# Side-chain requirements for an antibody Fv against ParE

The site addressed here, on the bacterial plasmid stabilization protein ParE, mixes hydrophobic side chains with acidic and basic ones across helices and strands. A binder must cover the nonpolar surface while compensating the polar groups it shields from water.

Target sequence: MAYSIEYTDSAIEDIAYFTKYERGLIVTAIETQLTHEPLREVRNRKPMEPNALARWEVRVGKYRIFYDVEVSDRVVLVKAVGWKEHHRLYIRGKEYIL

Starting Fv: VH: EVQLVESGGGLVQPGGSLRLSCAASGFTISGNIMSWVRQAPGKGLEWVSVIYSDGSTYYADSVKGRFTISRHNSKNTLYLQMNSLRAEDTAVYYCARTNSLKTVWGQGTTVTVSS VL: DIVMTQSPSFLSASVGDRVTITCRASQGIRILLAWYQQKPGKAPKLLIYAADLLESGVPSRFSGSGSGTEFTLTISSLQPEDFATYYCQQKYSSSPTTFGQGTKLEIK

The predicted pose of the binder on its target:
């Protein structure tokens, strides 16, 4: 059973900040990595400590995708999308402190 | 392989009733926003009805009071009960998963309302 | 309801032409717009989603652009198989999700 991928309004704005090329990479990675087994911890997909963004992250190169999972409805909710540069997280060009 | 397969279309007289079914596979309809979209011969695509994951339902004004969208979660099946059918309801009816960035479409089932 | 206004309604063009179809939303829909191709007797086929992302298996001559209220679909060099009807769909709201009235692309 595949998970459906949903996006918050904020996550759509985060994605819209990237170039067309970057958006293609990010959306493709979301679909390929989160449609099946979004709760399976692997090298690039891990639960997060409590924070205001999301319960899970998946890493795609420099990009960071923050999501929650509704298991009973089989829905992945993408909450935020950013990138890391020099160990700092940026969302829409502003540093975000977890 | 996410799929939607409609059935139940046919020829019916004005004032008659028909129930369309849409079998989903590869995903769970209960967590999704499921819609019916129709297309009359030679015309564009027209939204008909939607059911949200929480069970709330909405209808186009042209079908409100005559059509009922429903689902059976354990059968993974979406339904459209169509009552008091009119000639203008003649169309191909598509089942669709309309949440997310991409809509998933069925192949459609044809409803013809004619004397 | 979010009204999607598509133009032109009819377009006559030759193989090799560059073709542009526009879609305007009655309110901001961010990037939540899809473009479809439909041939007679077939279900709509997704071409572009999220305003400008190309669906897998769709030829690169198709491209989308826009955000907010104004969107375009471009076919850079028209091929014989591209003669069809094209629709835009807003995915900002699901109650209802609404479509442009279509553009029929005919061979000149």
């Amino acid at each position: 059973m595949a998970y459906s991928i949903e996006y918050t309004d904020s996550a759509i704005e985060d994605i819209a900040y990237f170039t067309k090329y970057e958006r293609g990479l990010i959306v493709t990675a979301i679909e390929t990595q989160l449609t099946h087994e979004p709760l399976r911890e692997v090298r690039n997909r891990k639960p997060m400590e409590p924070n205001a963004l999301a319960r899970w992250e998946v890493r795609v190169g420099k990009y960071r995708i923050f999501y929650d999972v509704e298991v009973s409805d089989r829905v992945v909710l993408v909450k935020a999308v950013g990138w890391k540069e020099h160990h700092r997280l940026y969302i829409r060009g502003k540093e975000y402190i977890l | 392989e996410v799929q939607l397969v409609e059935s139940g279309g046919g020829l019916v007289q004005p004032g008659g009733s028909l129930r369309l079914s849409c079998a989903a596979s590869g995903f769970t309809i209960s967590g999704n926003i499921m819609s019916w979209v129709r297309q009359a011969p030679g015309k564009g695509l027209e939204w008909v009805s939607v059911i949200y994951s929480d069970g709330s339902t909405y209808y186009a004004d042209s079908v409100k009071g005559r059509f009922t969208i429903s689902r059976h979660n354990s059968k993974n099946t979406l339904y459209l009960q169509m009552n008091s059918l009119r000639a203008e309801d003649t169309a191909v009816y598509y089942c669709a998963r309309t949440n997310s960035l991409k809509t998933v479409w069925g192949q459609g089932t044809t409803v013809t309302v004619s004397s | 309801d979010i009204v999607m206004t598509q133009s032109p309604s009819f377009l006559s063009a030759s193989v090799g032409d560059r073709v542009t179809i526009t879609c305007r939303a009655s309110q901001g829909i961010r990037i939540l717009l899809a473009w479809y191709q439909q041939k007679p007797g077939k279900a709509p086929k997704l071409l572009i989603y999220a305003a400008d992302l190309l669906e897998s298996g769709v030829p690169s001559r198709f491209s989308g652009s826009g955000s907010g209220t104004e969107f375009t679909l471009t076919i850079s060099s028209l091929q014989p198989e591209d003669f069809a009807t094209y629709y835009c769909q807003q995915k900002y709201s699901s109650s209802p999700t609404t479509f442009g009235q279509g553009t029929k692309l005919e061979i000149k």

Structures and outcomes are computed, not measured, so every verdict on binding is a forecast drawn from a model of the interface. Numbering is sequential along each chain shown.

Initially, the heavy-chain loops meet target A2, S4, E6, Y7, V27 and E31, while the light chain lies against helical target residues from I12 to V27. Each mutant is built on the best design so far and compared with it, and mutations carry forward only where stated.

## 1. Heavy-chain position 32

The mutation is N to R at heavy-chain position 32, in CDR-H1, where asparagine hydrogen-bonds to target S4. It is predicted to be very harmful. No reliable bound arrangement emerges, possibly because arginine is too long for this short polar contact.

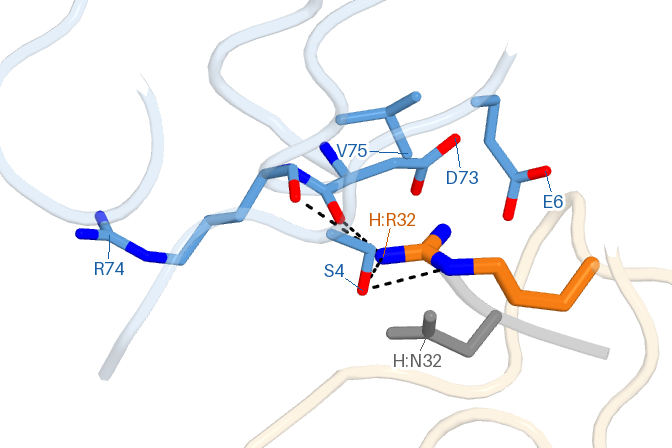
Heavy-chain N to R at position 32, with the old side chain gray, the new one orange, and target S4, E6, D73, R74 and V75 blue. The close-ups each come from a single predicted structure, whose polar contacts are dashed; some don't hold up in repeat predictions, and the text doesn't count them.

## 2. Heavy-chain position 31

Heavy-chain G31 only grazes target D73 and V75. Changing G to S at this position is predicted to be harmful. Serine rests against target D73 and hydrogen-bonds to it, and heavy-chain S100 gains contact with target I12. These added contacts do not explain the decline.

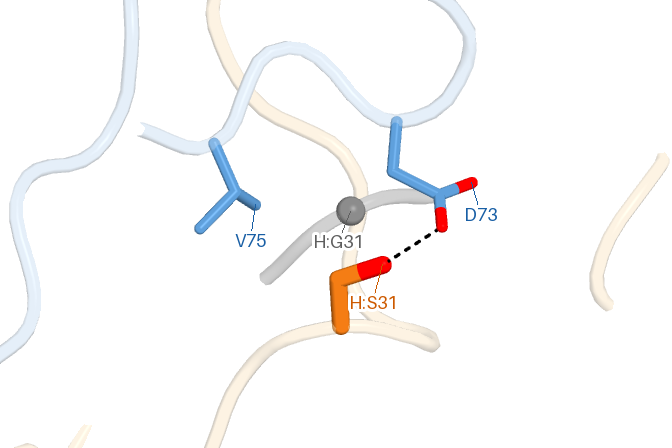
Heavy-chain G to S at position 31, beside target D73 and V75.

## 3. Light-chain position 52

In CDR-L2, D to Y at light-chain position 52 replaces an aspartate that touches target K20 and forms a salt bridge with R23. The predicted effect is strongly harmful. The Fv cannot be placed with confidence, which could reflect either the lost charge or the ring's bulk.

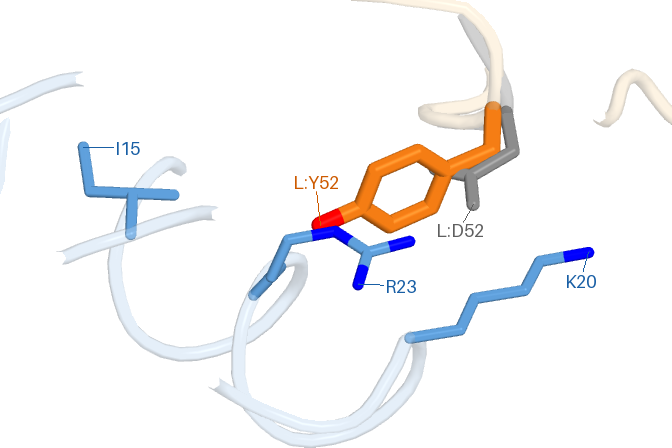
Light-chain D to Y at position 52, overlaid on the earlier pose with target I15, K20 and R23.

## 4. Light-chain position 52

The same partner of target K20 and R23 now changes from D to G at light-chain position 52. This is predicted to be harmless, leaving the design about level, and aspartate stays. Glycine only brushes K20, but light-chain I31 meets target R23, light-chain Y49 hydrogen-bonds to target E31, and the light-chain G64 backbone bonds to K20. The salt bridge appears replaceable, making bulk the likelier problem with tyrosine.

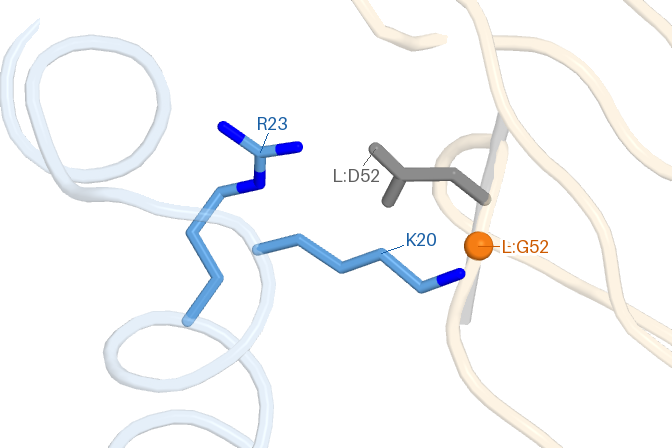
Light-chain D to G at position 52, near target K20 and R23.

## 5. Heavy-chain position 101

In CDR-H3, heavy-chain L101 lies against target Y7 and V27. Shortening it, L to A at position 101, is predicted to be severely harmful. The model finds no convincing complex, suggesting that a methyl group cannot cover this hydrophobic patch.

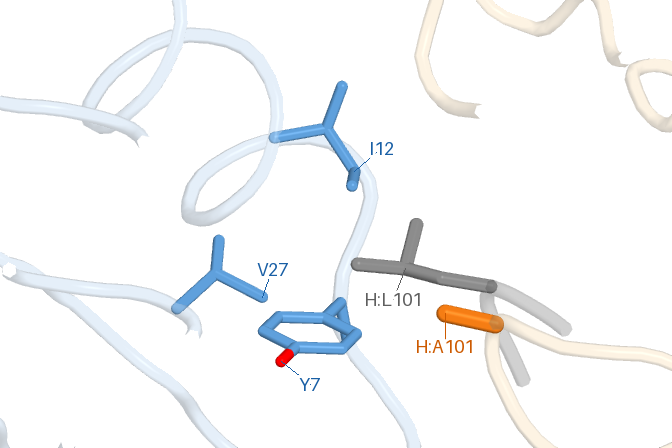
Heavy-chain L to A at position 101, overlaid on the earlier pose with target Y7, I12 and V27.

## 6. Heavy-chain position 99 and light-chain position 52

This mutant pairs N to K at heavy-chain position 99 with D to Y at light-chain position 52. The asparagine touches target E6, and the aspartate engages target K20 and R23. The pair is predicted to be very harmful, and its placement is uncertain. Tyrosine alone does as badly, so lysine's effect is unknown.

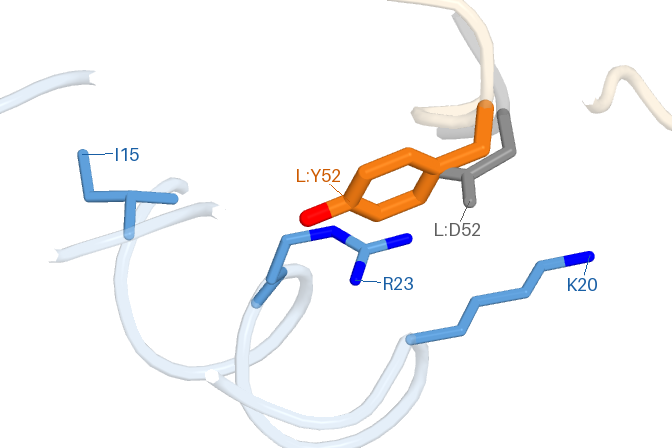
Light-chain D to Y at position 52, superimposed on the earlier pose near target I15, K20 and R23.

## 7. Heavy-chain positions 31 and 32

Two heavy-chain neighbors change: G to Y at position 31, close to target D73 and V75, and N to T at position 32, which hydrogen-bonds to target S4. Together they are predicted to be highly harmful. No dependable complex results. Crowding by tyrosine and loss of the S4 bond are both plausible causes.

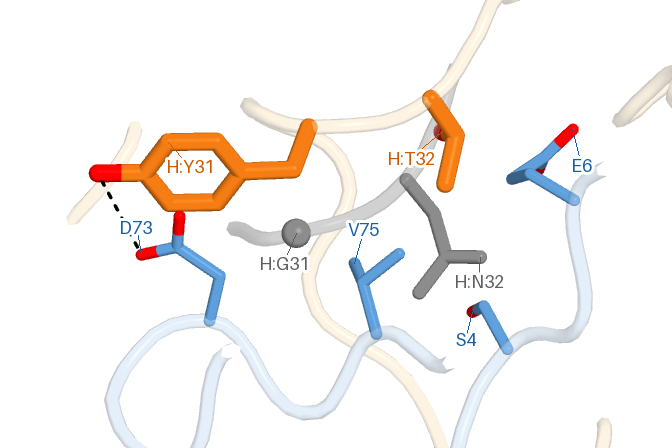
Heavy-chain G to Y at position 31 and N to T at position 32, with target S4, E6, D73 and V75.

## 8. Heavy-chain positions 32 and 99, light-chain position 32

The heavy chain takes N to T at position 32 and N to R at position 99, and the light chain takes L to Y at position 32. The old residues contact target S4, E6 and I12, respectively. The combination is predicted to be very harmful. Its binding geometry is unresolved, and no single mutation can be blamed.

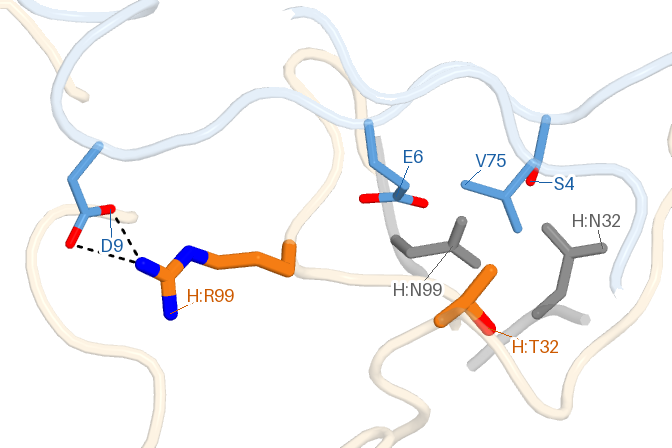
Heavy-chain N to R at position 99 and N to T at position 32, with target S4, E6, D9 and V75.

## 9. Heavy-chain position 99 and light-chain position 30

N to T at heavy-chain position 99 accompanies R to L at light-chain position 30. The asparagine touches target E6, and the arginine forms a salt bridge with target E13. The pair is predicted to be helpful, and both mutations carry forward.

Threonine keeps the E6 contact, leucine settles against target I12, and heavy-chain S100 now touches target Y7 and hydrogen-bonds to its backbone. Added nonpolar contact or a better-seated CDR-H3 may outweigh the lost salt bridge, though the contributions cannot be separated.

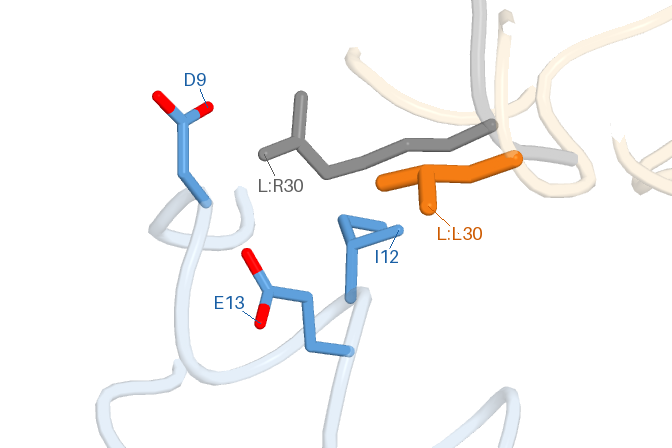
Light-chain R to L at position 30, beside target D9, I12 and E13.

## 10. Heavy-chain position 102 and light-chain position 32

K to H at heavy-chain position 102 replaces the salt-bridge partner of target E31, while L to F at light-chain position 32 alters a contact with target I12. This mutant is predicted to be severely harmful. It has no trustworthy docked structure. Mostly neutral histidine may lose the ion pair, or phenylalanine may crowd I12.

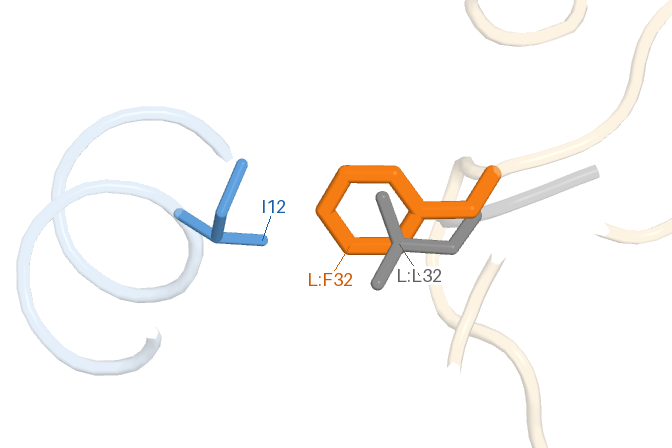
Light-chain L to F at position 32, next to target I12.

## 11. Light-chain position 53

Light-chain L53 rests on target R23 and V27. The mutation L to F at position 53 is predicted to be strongly harmful. The ring contacts target G24, V27 and T28 but not R23, and the backbone hydrogen bond between heavy-chain G26 and target A2 disappears. The larger side chain may shift how the Fv sits on the helix.

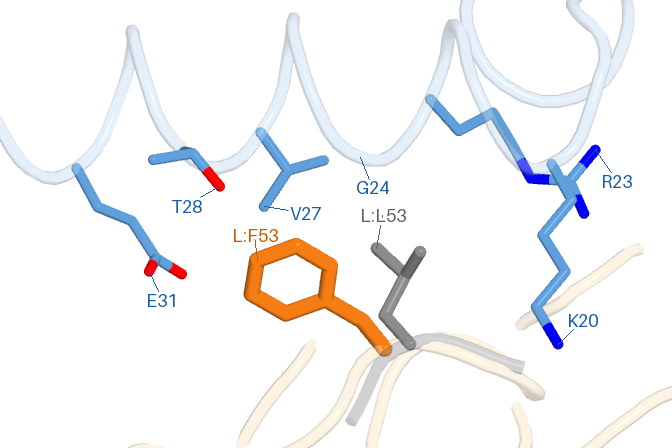
Light-chain L to F at position 53, facing target R23, G24, V27 and T28.

## 12. Heavy-chain positions 27, 97 and 101

The heavy-chain mutations are F to S at position 27, R to A at position 97 and L to M at position 101. Phenylalanine skims target A2 and S4, arginine hydrogen-bonds to S4, and leucine covers target Y7 and V27. The set is predicted to be very harmful.

Serine bonds to S4, alanine makes no lasting contact, and methionine adds target I15 to leucine's partners. However, heavy-chain S100 loses its hydrogen bonds to target E6 and the Y7 backbone, a likely cost that cannot be traced to one mutation.

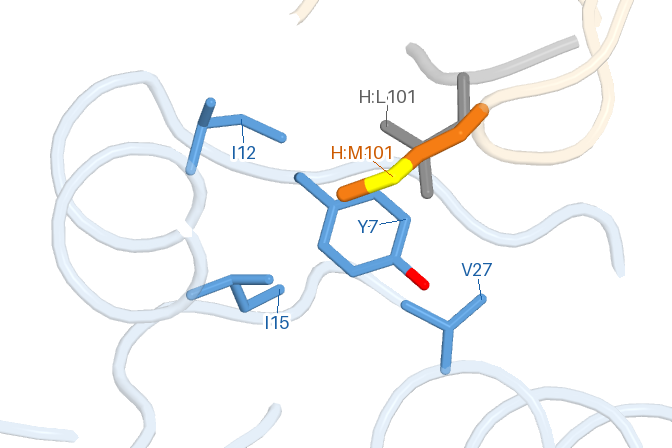
Heavy-chain L to M at position 101, among target Y7, I12, I15 and V27.

## 13. Heavy-chain position 31

G to L at heavy-chain position 31 replaces the glycine lying lightly against target D73 and V75. The prediction is that this is highly harmful. Leucine contacts target D73 and R74, and light-chain L30 reaches target E13, but hydrogen bonds from heavy-chain S30 to D73 and heavy-chain G26 to target A2 are lost. Taken with serine and tyrosine, this suggests that the loop needs glycine's small size or backbone freedom.

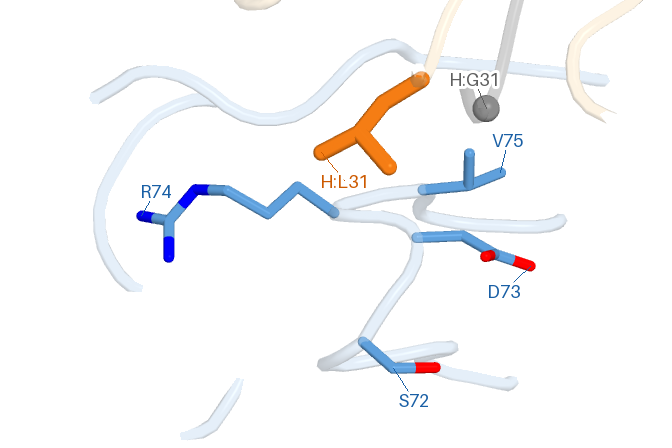
Heavy-chain G to L at position 31, alongside target S72, D73, R74 and V75.

## 14. Heavy-chain position 100

Heavy-chain S100 hydrogen-bonds to target E6 through both backbone and side chain, touches target Y7 and bonds to its backbone. S to T at position 100 is predicted to be helpful, and it joins the best design so far.

Threonine preserves these interactions and also reaches target I12, probably because it adds a methyl group while keeping the hydroxyl. Light-chain L30 gains contact with target E13. The bond from heavy-chain G26 to target A2 is lost here too, so it appears dispensable.

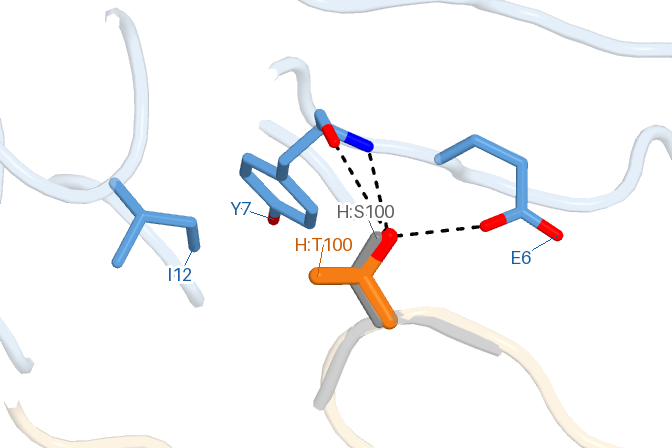
Heavy-chain S to T at position 100, with target E6, Y7 and I12.

## 15. Heavy-chain positions 28 and 33, light-chain position 92

This mutant combines heavy-chain T to P at position 28 and I to P at position 33 with light-chain Y to K at position 92. Threonine grazes target D73 and R74, and the other two lack stable target contacts. The trio is predicted to be helpful, and all are kept.

Heavy-chain P28 nestles against target M1, D73 and R74, heavy-chain P33 brushes target E6, and the lysine remains unengaged. Light-chain I31 meets target R23, and light-chain Y49 touches and hydrogen-bonds to target E31, while heavy-chain L101 leaves target V27. Proline may improve packing or stiffen CDR-H1, but no mutation is tested alone.

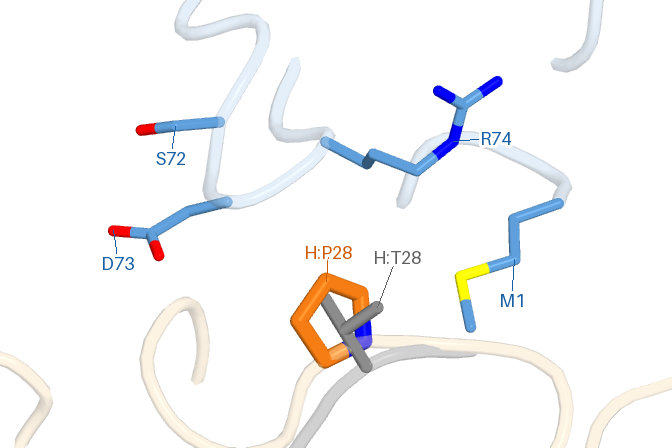
Heavy-chain T to P at position 28, near target M1, S72, D73 and R74.

## 16. Heavy-chain positions 26, 30 and 100

The heavy chain receives G to Q at position 26, S to Y at position 30 and T to D at position 100. Glycine skims target M1 and A2, serine bonds to target D73, and threonine engages target E6, Y7 and I12. The result is predicted to be severely harmful.

Glutamine makes a backbone bond with A2, and tyrosine touches D73 and bonds to the backbone of target S72. Aspartate keeps the Y7 backbone bond but puts negative charge beside E6. Repulsion is a likely contributor, although packing also shifts elsewhere, with heavy-chain P28 losing target D73.

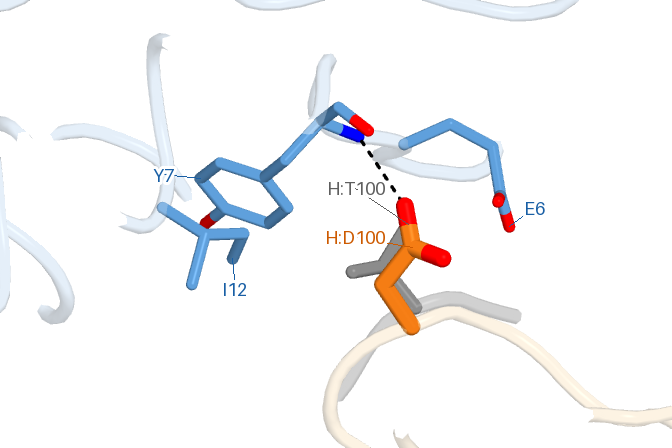
Heavy-chain T to D at position 100, with target E6, Y7 and I12.

## 17. Heavy-chain position 100, light-chain positions 32 and 49

T to V at heavy-chain position 100 comes with light-chain L to P at position 32 and Y to D at position 49. On the target, threonine engages E6, Y7 and I12, leucine touches I12, and tyrosine bonds to E31. These mutations are predicted to be very harmful together.

Valine retains the backbone bond to E6 and contact with I12 but cannot make the hydroxyl's bonds. Proline still touches I12, while aspartate has no persistent partner. The lost hydrogen bonds plausibly outweigh new light-chain contacts with target D9, I15 and G24.

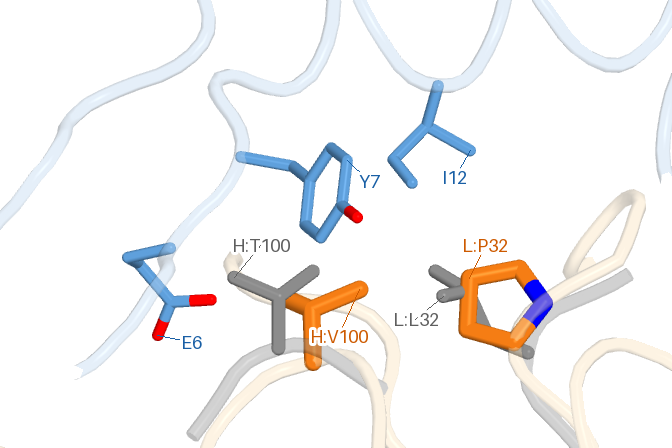
Heavy-chain T to V at position 100 and light-chain L to P at position 32, with target E6, Y7 and I12.

## 18. Light-chain positions 30, 32 and 53

The light-chain mutations are L to Y at positions 30 and 32 and L to D at position 53. These leucines touch target E13, I12 and V27, respectively. Their joint replacement is predicted to be strongly harmful. No credible complex is obtained, perhaps because the rings crowd the helix or the carboxylate faces nonpolar V27.

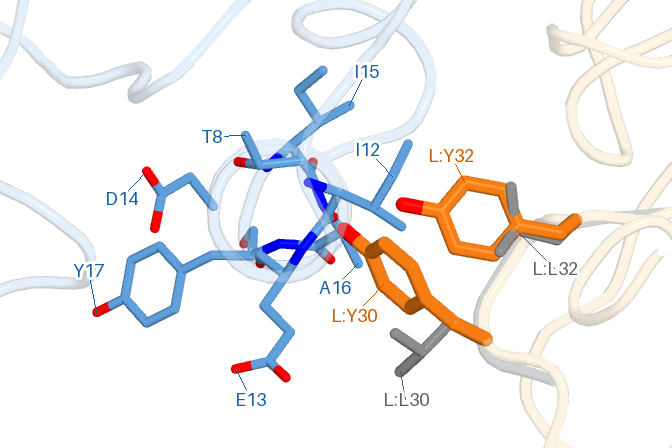
Light-chain L to Y at positions 30 and 32, overlaid on the earlier pose near target I12, E13 and A16.

## The resulting design and what the predictions favor

Mutant 15 is the best overall, with a confidently modelled interface and far better predicted binding than the start. It carries heavy-chain P28, P33, T99 and T100 and light-chain L30 and K92.

Final Fv: VH: EVQLVESGGGLVQPGGSLRLSCAASGFPISGNPMSWVRQAPGKGLEWVSVIYSDGSTYYADSVKGRFTISRHNSKNTLYLQMNSLRAEDTAVYYCARTTTLKTVWGQGTTVTVSS VL: DIVMTQSPSFLSASVGDRVTITCRASQGILILLAWYQQKPGKAPKLLIYAADLLESGVPSRFSGSGSGTEFTLTISSLQPEDFATYYCQQKKSSSPTTFGQGTKLEIK

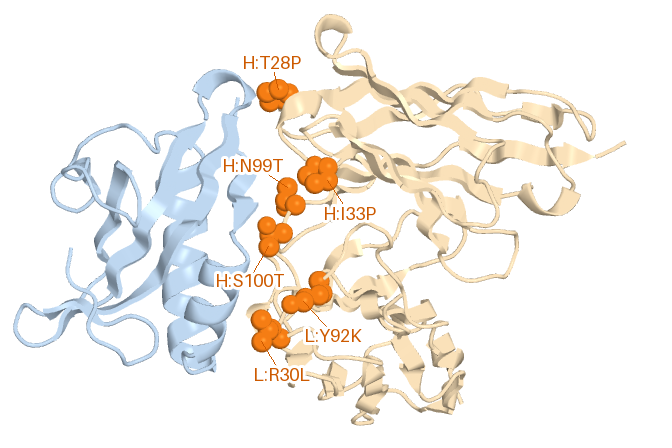
The final complex, with the target pale blue, the binder pale orange and side chains that differ from the start as orange spheres.

In CDR-H3, the predictions favor threonine at heavy-chain position 100, which combines hydrogen bonds to target E6 and the Y7 backbone with packing against I12. Around it, the favored design has compact heavy-chain T99 on target E6, hydrophobic heavy-chain L101 on target Y7, and cationic heavy-chain K102 opposite target E31. In CDR-H1, it places heavy-chain P28 and S30 against target D73, keeps glycine at position 31, and offers heavy-chain N32 to target S4.

On the light chain, the predictions favor aliphatic side chains at positions 30, 31, 32 and 53 along the helical surface, with tyrosine at position 49 bonding to target E31. Light-chain position 52 accepts aspartate or glycine.

Single mutations argue against aromatic rings at light-chain positions 52 and 53, and against enlarging heavy-chain positions 31 and 32 or truncating 101. Combined mutations suggest, less firmly, avoiding rings at light-chain position 32 and acidic or purely nonpolar residues at heavy-chain position 100. Overall, the predictions favor modest gains in packing that leave the hydrogen bonds to the target's E6 and Y7 intact.